# Reviewing minibinder mutations against a toxin-antitoxin repressor

The target is the cytotoxic translational repressor of a toxin-antitoxin stability system.

Target sequence: MKKVVTTPAVDLALRTLGPDEVRRIHAWFVHLANWDGDPFVRENSHALAEVPGVRVFRTSTDTRIFFTIEGDTITVLDVAKKQSIITTAAH

Starting minibinder: MSKLEKEILKLVKIMKELGFTDAAIKFLVKFLIKNNGKFKLAPYKRSLPGKEYTVEELIKAYKKIKKSGDKELLRGIKLDYAIAISFFGEQ

A model of the two together, with the target as the first chain:
């Protein structure tokens, strides 16, 4: 079982979400904590070429969790949905 | 060659000097062309301040980052591109 910690950037991002969504995200953090014992998490995660050491976990919903693993600690760097990433050009 | 194309070539040069991947550069260039030289990412990320950027503004911002040597900011920007590519570049 690994410790899951968040960055200030993640804490700020979570404040923009509703309470049901925050609860779902925290449930996914529990799954990440079981990295060694949860094949779903490992099978749905992959390394990012753009940022060495960073992985993305593709949850069963539209949420993706970006994290690192260092020893016994998982650091969540970002939690993202498609709608929150890029604003479409003006009307 | 158009003014926009000349500016994009300057932007590509600075991004290569900063170690962005070809995928990240290609993603940004495609977005800039499609959106008439404009680009925006979500403001709560470690990336540049949340506003719409012109090509000239991106060049200026990336030159400033190169000059400052702020590795944490640069890593955050690279992560923002990796996140965007995760949602839009693989399907």
């Amino acid at each position: 079982m690994k410790k899951v910690v968040t960055t200030p950037a993640v804490d700020l991002a979570l404040r923009t979400l509703g309470p049901d969504e925050v609860r779902r995200i925290h449930a996914w953090f529990v799954h990440l904590a079981n990295w060694d014992g949860d094949p779903f998490v490992r099978e749905n995660s992959h390394a990012l070429a753009e940022v060495p050491g960073v992985r993305v976990f593709r949850t069963s919903t539209d949420t993706r969790i970006f994290f690192t693993i260092e020893g016994d600690t998982i650091t969540v760097l970002d939690v993202a949905k498609k709608q929150s990433i890029i604003t479409t050009a003006a009307h | 060659m158009s003014k926009l194309e000349k500016e994009i070539l300057k932007l590509v040069k600075i991004m290569k000097e900063l170690g962005f991947t070809d995928a990240a550069i290609k993603f940004l260039v495609k977005f800039l062309i499609k959106n008439n030289g404009k680009f925006k990412l979500a403001p709560y990320k470690r990336s540049l301040p949340g506003k719409e950027y012109t090509v000239e503004e991106l060049i200026k911002a990336y030159k400033k980052i190169k000059k400052s040597g702020d590795k944490e900011l640069l890593r955050g920007i690279k992560l923002d591109y990796a996140i965007a590519i995760s949602f839009f570049g693989e399907q």

All structures and binding outcomes described here are computed, and none has been measured.

## Y44->K

In the starting design, our first baseline, the binder's loop residue Y44 only grazes target A13 and D78. With lysine here, predicted binding is improved, and the mutant becomes the baseline. K44 forms a salt bridge with D78. That charge pairing probably outweighs the packing lost between binder F27 and F31 and target I86, and between binder K40 and target T87.

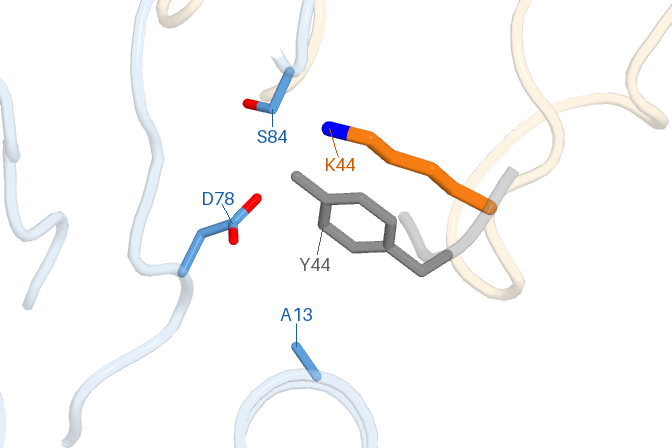
Y44->K near target A13, D78 and S84, with the old side chain gray, the new one orange and target residues blue. Dashes in these pictures mark polar contacts in a single prediction; the text counts only contacts that most of the models share.

## T21->S and F88->K

Binder T21, in a loop, hydrogen-bonds to and packs against target E50, while F88 in helix 4 rests on target K82, I85 and A89. The pair sharply reduces predicted binding, and the complex cannot be modelled with confidence. Replacing an aromatic ring with a positive charge near target K82 may be unfavorable, but this mutant cannot separate the two mutations.

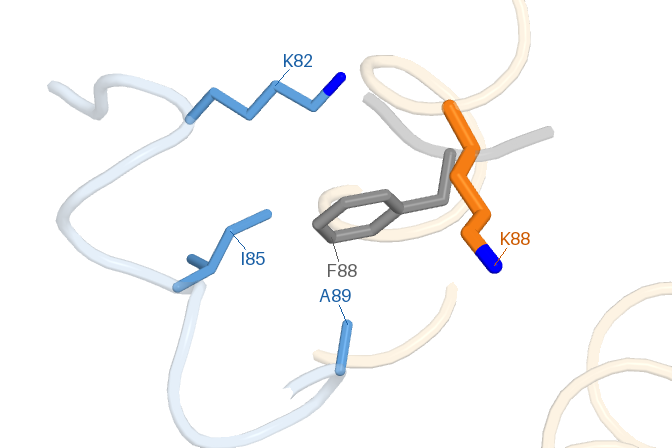
F88->K laid onto the baseline pose, beside target K82, I85 and A89.

## F88->N

The same binder ring, lying on target K82, I85 and A89, now becomes a small polar amide. Predicted binding is reduced. N88 finds no lasting contact, the pose shifts, and binder I83 loses target I85. The ring's broad nonpolar surface seems to help seat helix 4.

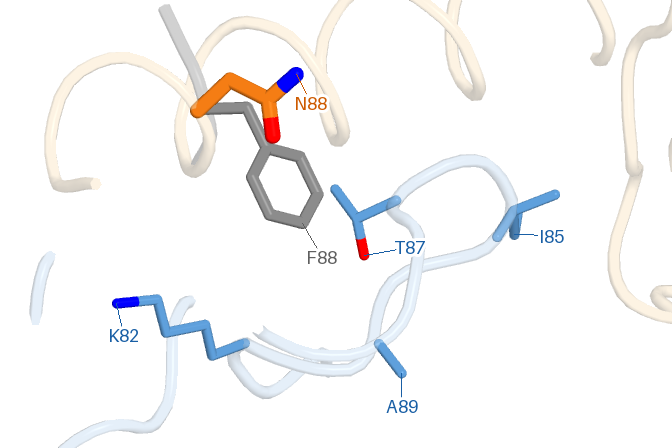
F88->N with target K82, I85, T87 and A89.

## T21->S

Alone, this mutation removes just a methyl group from the binder threonine that contacts target E50. The result is reduced predicted binding. Serine keeps a hydroxyl yet hardly reaches E50, suggesting that threonine's branch both supplies packing and aims the hydrogen bond.

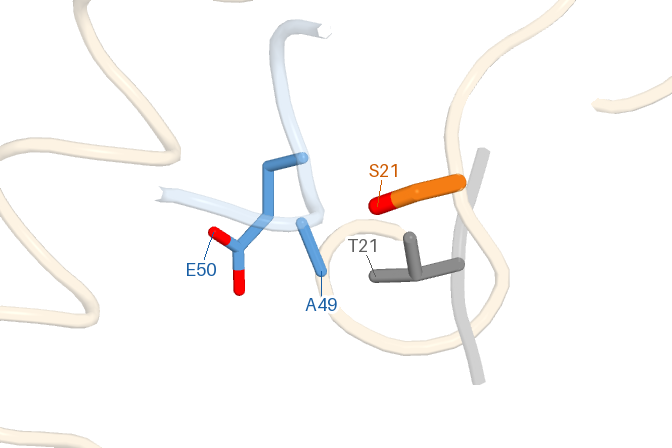
T21->S beside target A49 and E50.

## I85->K

The binder's I85, in helix 4, packs against target E50. Lysine reduces predicted binding severely, leaving no reliable pose. Although it could in principle pair with the glutamate, this position appears to need isoleucine's nonpolar bulk more than a complementary charge.

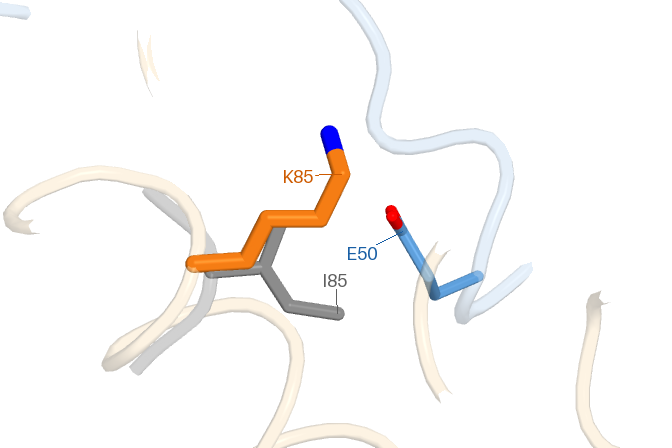
I85->K in the binder, next to target E50.

## N35->T and Q91->E

Binder N35 in helix 2 brushes target A90 and H91, and the binder's terminal Q91 brushes target K82. Predicted binding is essentially unchanged, so the baseline stays. T35 packs on target T88 and A89, while E91 makes no persistent contact. A negative charge on a presumably mobile chain end is no guarantee of a salt bridge.

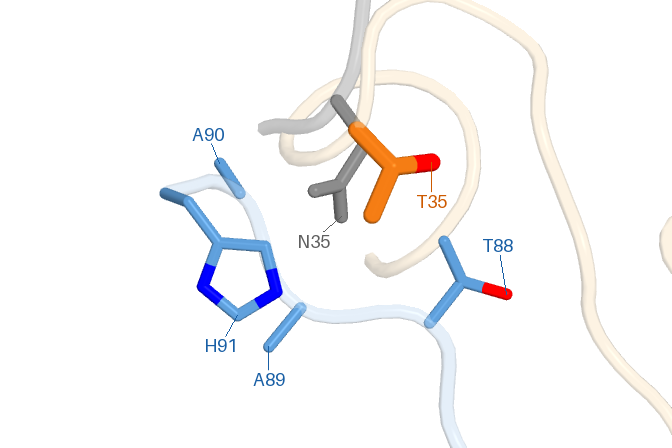
N35->T with target T88, A89, A90 and H91.

## K40->N, L79->M, S86->F and F88->Y

The binder's loop residue K40 lightly touches target T87 and T88. In helix 4, L79 packs on target V51 and L77, S86 hydrogen-bonds to target R64 and packs on F66, and F88 covers target K82, I85 and A89. Together these mutations reduce predicted binding.

M79 extends to target V54 and F66, F86 spreads over target L48, V56, R58, R64 and F66, and N40 packs on target T88. However, the R64 hydrogen bonds disappear, Y88 trades its predecessor's partners for target T87, and binder R75 leaves target V51. The added packing may not repay these losses, though no single mutation can be blamed.

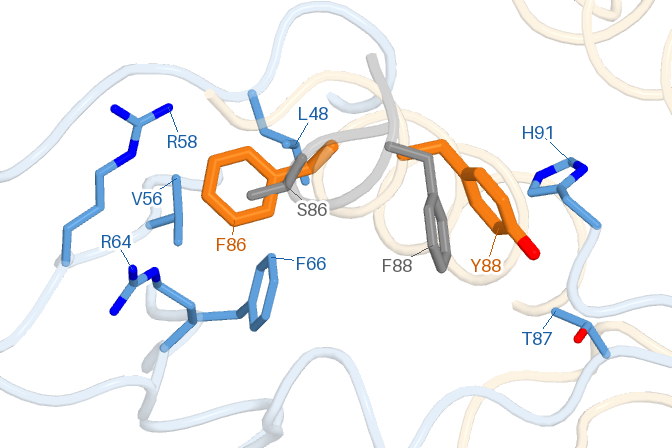
S86->F and F88->Y among target L48, V56, R58, R64, F66, T87 and H91.

## R75->Y and A82->G

Both positions lie in the binder's helix 4, where R75 packs on target V51 and A82 on target E50. This mutant improves predicted binding and takes over as the baseline. Y75 still contacts V51, while G82 only skims target L48 and E50. Binder F87 gains target F66, and binder S86 loses a hydrogen bond to target R64. The helix may settle differently without the alanine methyl, but either mutation could account for the gain.

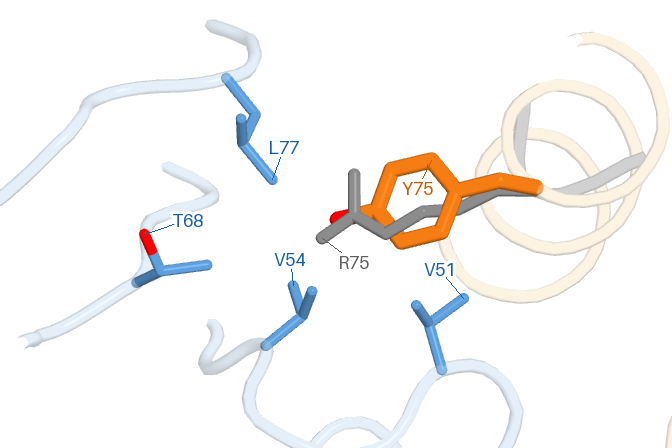
R75->Y with target V51, V54, T68 and L77.

## G50->A

Binder G50 sits in a loop and has no regular contact with the target. Adding a methyl group greatly reduces predicted binding, and no trustworthy pose emerges. Interface contacts do not explain this. The loop may need a backbone conformation that glycine adopts more easily.

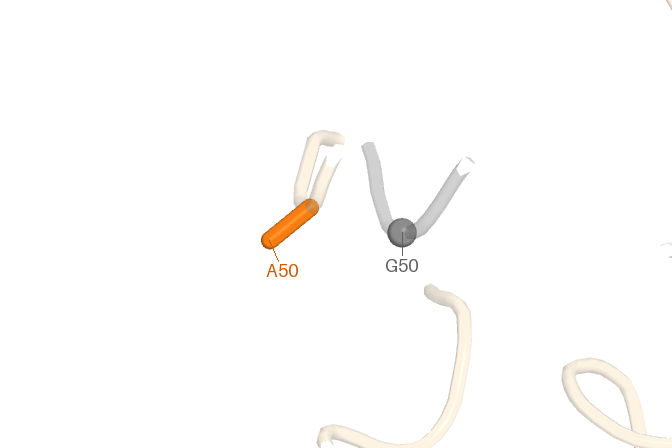
G50->A laid onto the baseline pose, with no target residue close enough to draw.

## F87->Q

Binder F87, in helix 4, nestles among target R64, F66, A80, K81, K82 and I85. With glutamine, predicted binding is drastically reduced and the binder's placement becomes uncertain. Despite its charged residues, this pocket probably presents a largely nonpolar lining, including the carbon chains of arginine and lysine, which would suit an amide poorly.

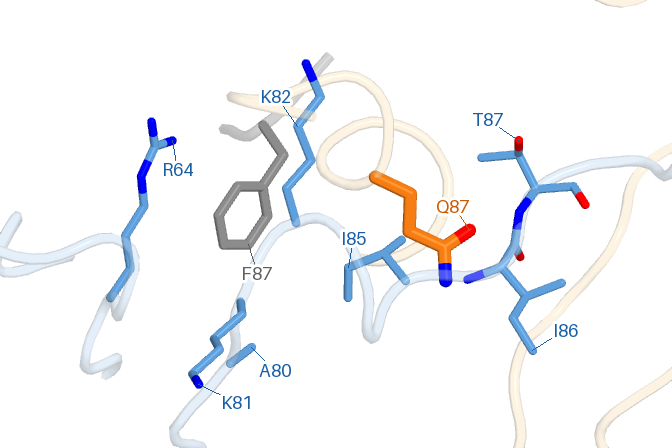
F87->Q laid onto the baseline pose, among target R64, A80, K81, K82 and I85.

## A42->H

On the binder's strand, A42 makes glancing contact with target S84 and I85. Histidine leaves predicted binding about the same and is not kept. It packs on target I86, so there seems to be room for a larger side chain, with no evident benefit from this one.

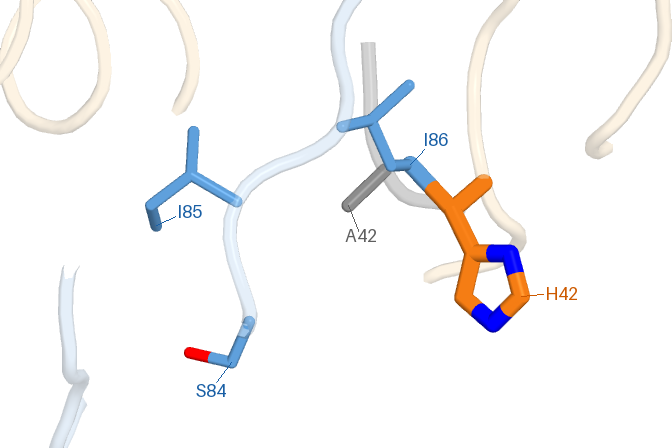
A42->H alongside target S84, I85 and I86.

## K40->E

This mutation reverses the charge of binder K40, which loosely touches target I86, T87 and T88. Predicted binding is reduced, even though E40 hydrogen-bonds to T88. The contacts offer no clear explanation, and the new bond evidently does not ensure a gain.

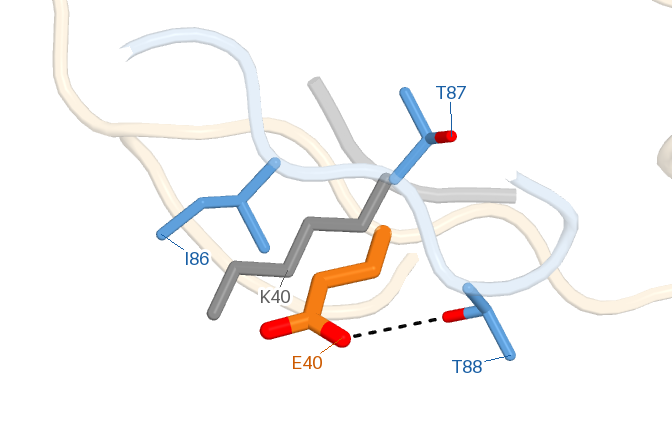
K40->E near target I86, T87 and T88.

## F87->L

Leucine replaces the binder ring that contacts target R64, F66, A80, K81, K82 and I85. There is no appreciable change in predicted binding, and the baseline keeps F87. L87 holds on to all those partners except F66 and A80, while binder T21 regains its hydrogen bond to target E50. Compared with glutamine, this suggests that hydrophobicity matters more here than aromaticity.

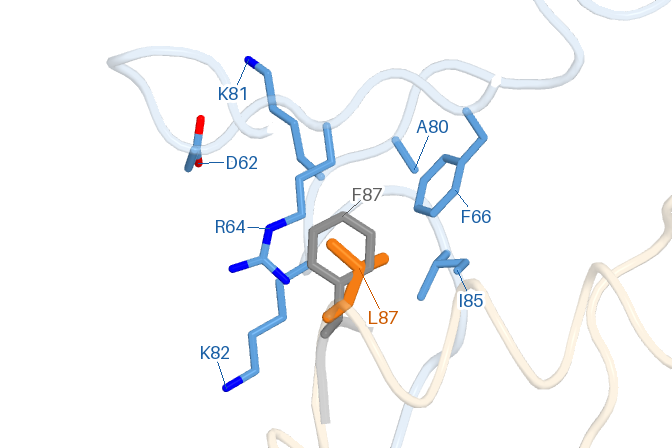
F87->L among target R64, F66, A80, K81, K82 and I85.

## K40->E, G69->K, G82->A and F87->L

In the baseline, binder K40 grazes target I86 to T88, loop residue G69 has no stable target contact, G82 skims target L48 and E50, and F87 fills the pocket beside target R64. The combination reduces predicted binding steeply.

E40 packs on target T88, K69 finds no steady partner, and A82 presses on L48 and E50. L87 retains only target R64 and I85. K40->E is already unfavorable alone, and the restored methyl at 82 might hinder the leucine's fit, but losing the loop glycine could also contribute.

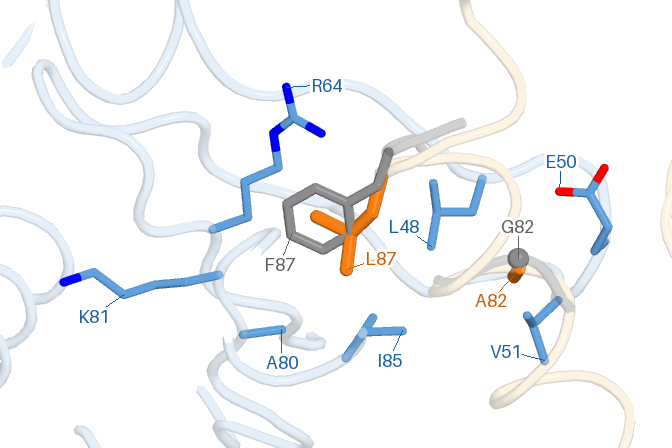
F87->L and G82->A with target L48, E50, V51, R64, A80, K81 and I85.

## I85->N

Binder I85, which leans on target E50, is exchanged for a neutral polar residue. Predicted binding is strongly reduced. N85 both packs on E50 and hydrogen-bonds to it, so lost contact is not the explanation. Taken with the lysine mutant, this points to a need for a hydrophobic side chain, perhaps to support the binder's own fold.

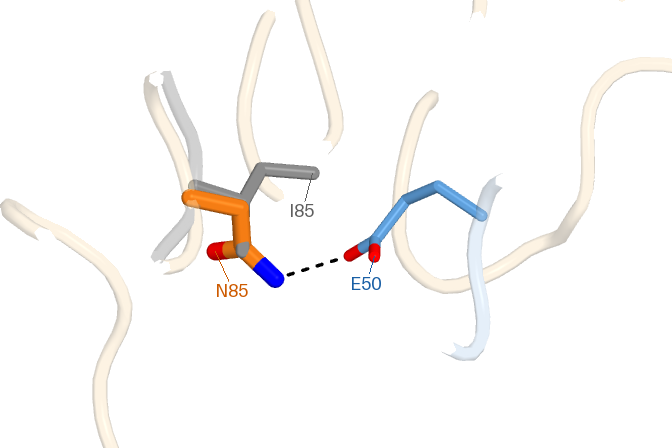
I85->N in the binder, beside target E50.

## F31->A, A42->V, P43->N and Y75->R

Binder F31 in helix 2 and P43 in the strand have no consistent target contacts. A42 brushes target S84 and I85, and Y75 packs on target V51. Predicted binding is improved, making this mutant the baseline.

V42 forms a backbone-to-backbone hydrogen bond with target I86, and N43 hydrogen-bonds to target D78 and packs on target I85. Binder A31 and F27 reach target A89, binder N35 bonds to the target's T88 backbone, and the restored R75 still contacts V51. Valine favors strands, and replacing proline frees a backbone NH, so better strand pairing is a plausible cause. The individual contributions remain unresolved.

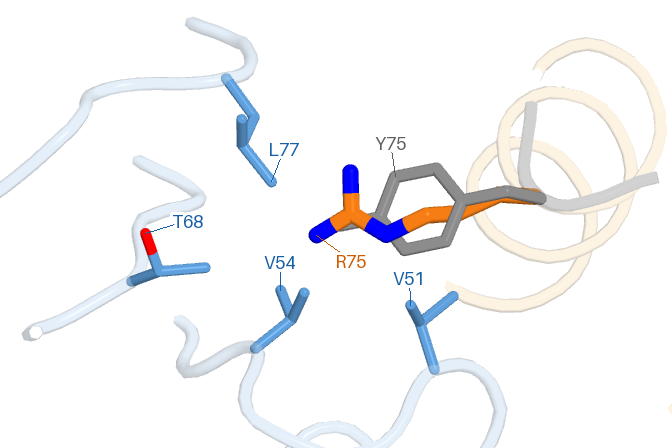
Y75->R with target V51, V54, T68 and L77.

## F39->L

Binder F39, in the loop before the strand, has only marginal contact with target T87 and T88. Leucine brings a large reduction in predicted binding. L39 keeps no steady target contact, and binder A31, N35 and K40 lose interactions with target A89, T88 and T87, respectively. The ring probably braces this part of the binder so that its neighbors line up with the target.

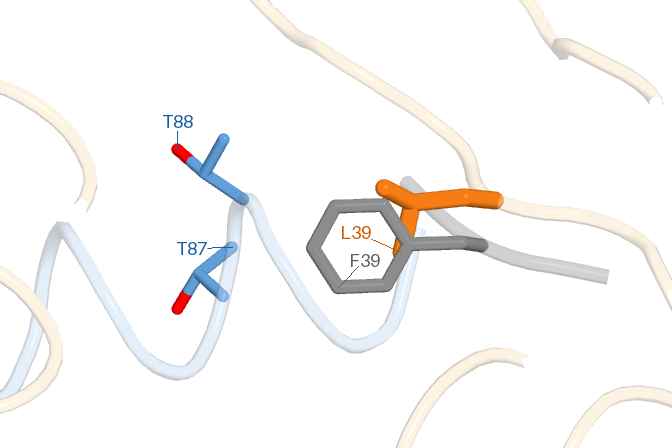
F39->L near target T87 and T88.

## R46->H

The binder's loop residue R46 forms a salt bridge with target D78. Predicted binding is effectively unchanged with histidine, and R46 stays. H46 makes no sustained contact, while binder K45 picks up target A9. The bridge seems dispensable, possibly because binder N43 also engages D78.

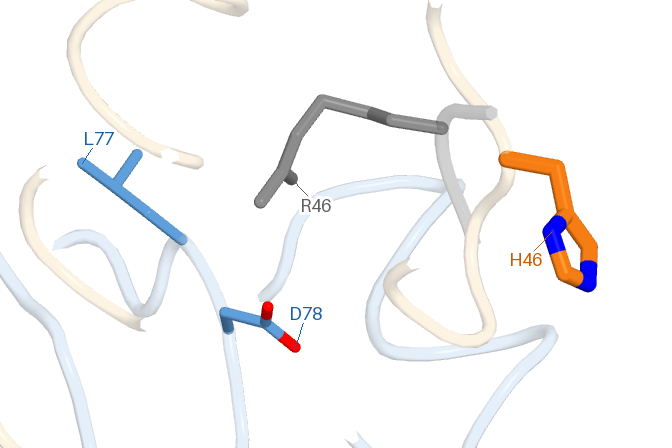
R46->H beside target L77 and D78.

## The resulting design

The best design carries F31->A, A42->V, P43->N, Y44->K and A82->G, with position 75 back at its original arginine. Its predicted binding is greatly improved over the start, and its interface is modelled with confidence.

Final sequence: MSKLEKEILKLVKIMKELGFTDAAIKFLVKALIKNNGKFKLVNKKRSLPGKEYTVEELIKAYKKIKKSGDKELLRGIKLDYGIAISFFGEQ

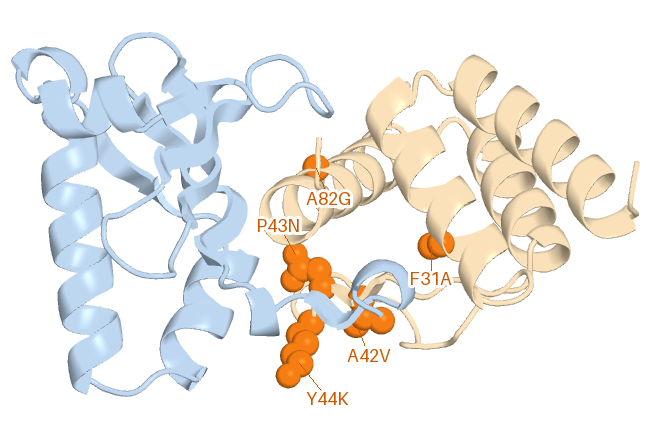
The whole final complex, with the target pale blue, the binder pale orange and side chains that differ from the start as orange spheres.

## What this target wants

The predictions favor a hydrophobic face on binder helix 4, with L79 on target V51 and L77, and I83 on target F66, D78 and I85. Binder position 87 needs a nonpolar side chain, phenylalanine or leucine, in the pocket by target R64, while phenylalanine does best among the residues tried at 88. Near target E50, the models prefer binder T21 and I85. Binder S86 hydrogen-bonds to target R64, and G82 is favored only as part of a paired change.

They also favor backbone hydrogen bonds from binder residues 40 and 42 to target I86 through T88, with polar or basic partners for target D78. Lysine at binder position 44 helps when introduced, although N43 and R46 make the final design's polar contacts with D78.

The substitutions predicted to be worth avoiding are polar residues at binder positions 85, 87 and 88, serine at 21 and glutamate at 40. Binder F39 and G50 also appear worth preserving, despite having little or no contact with the target.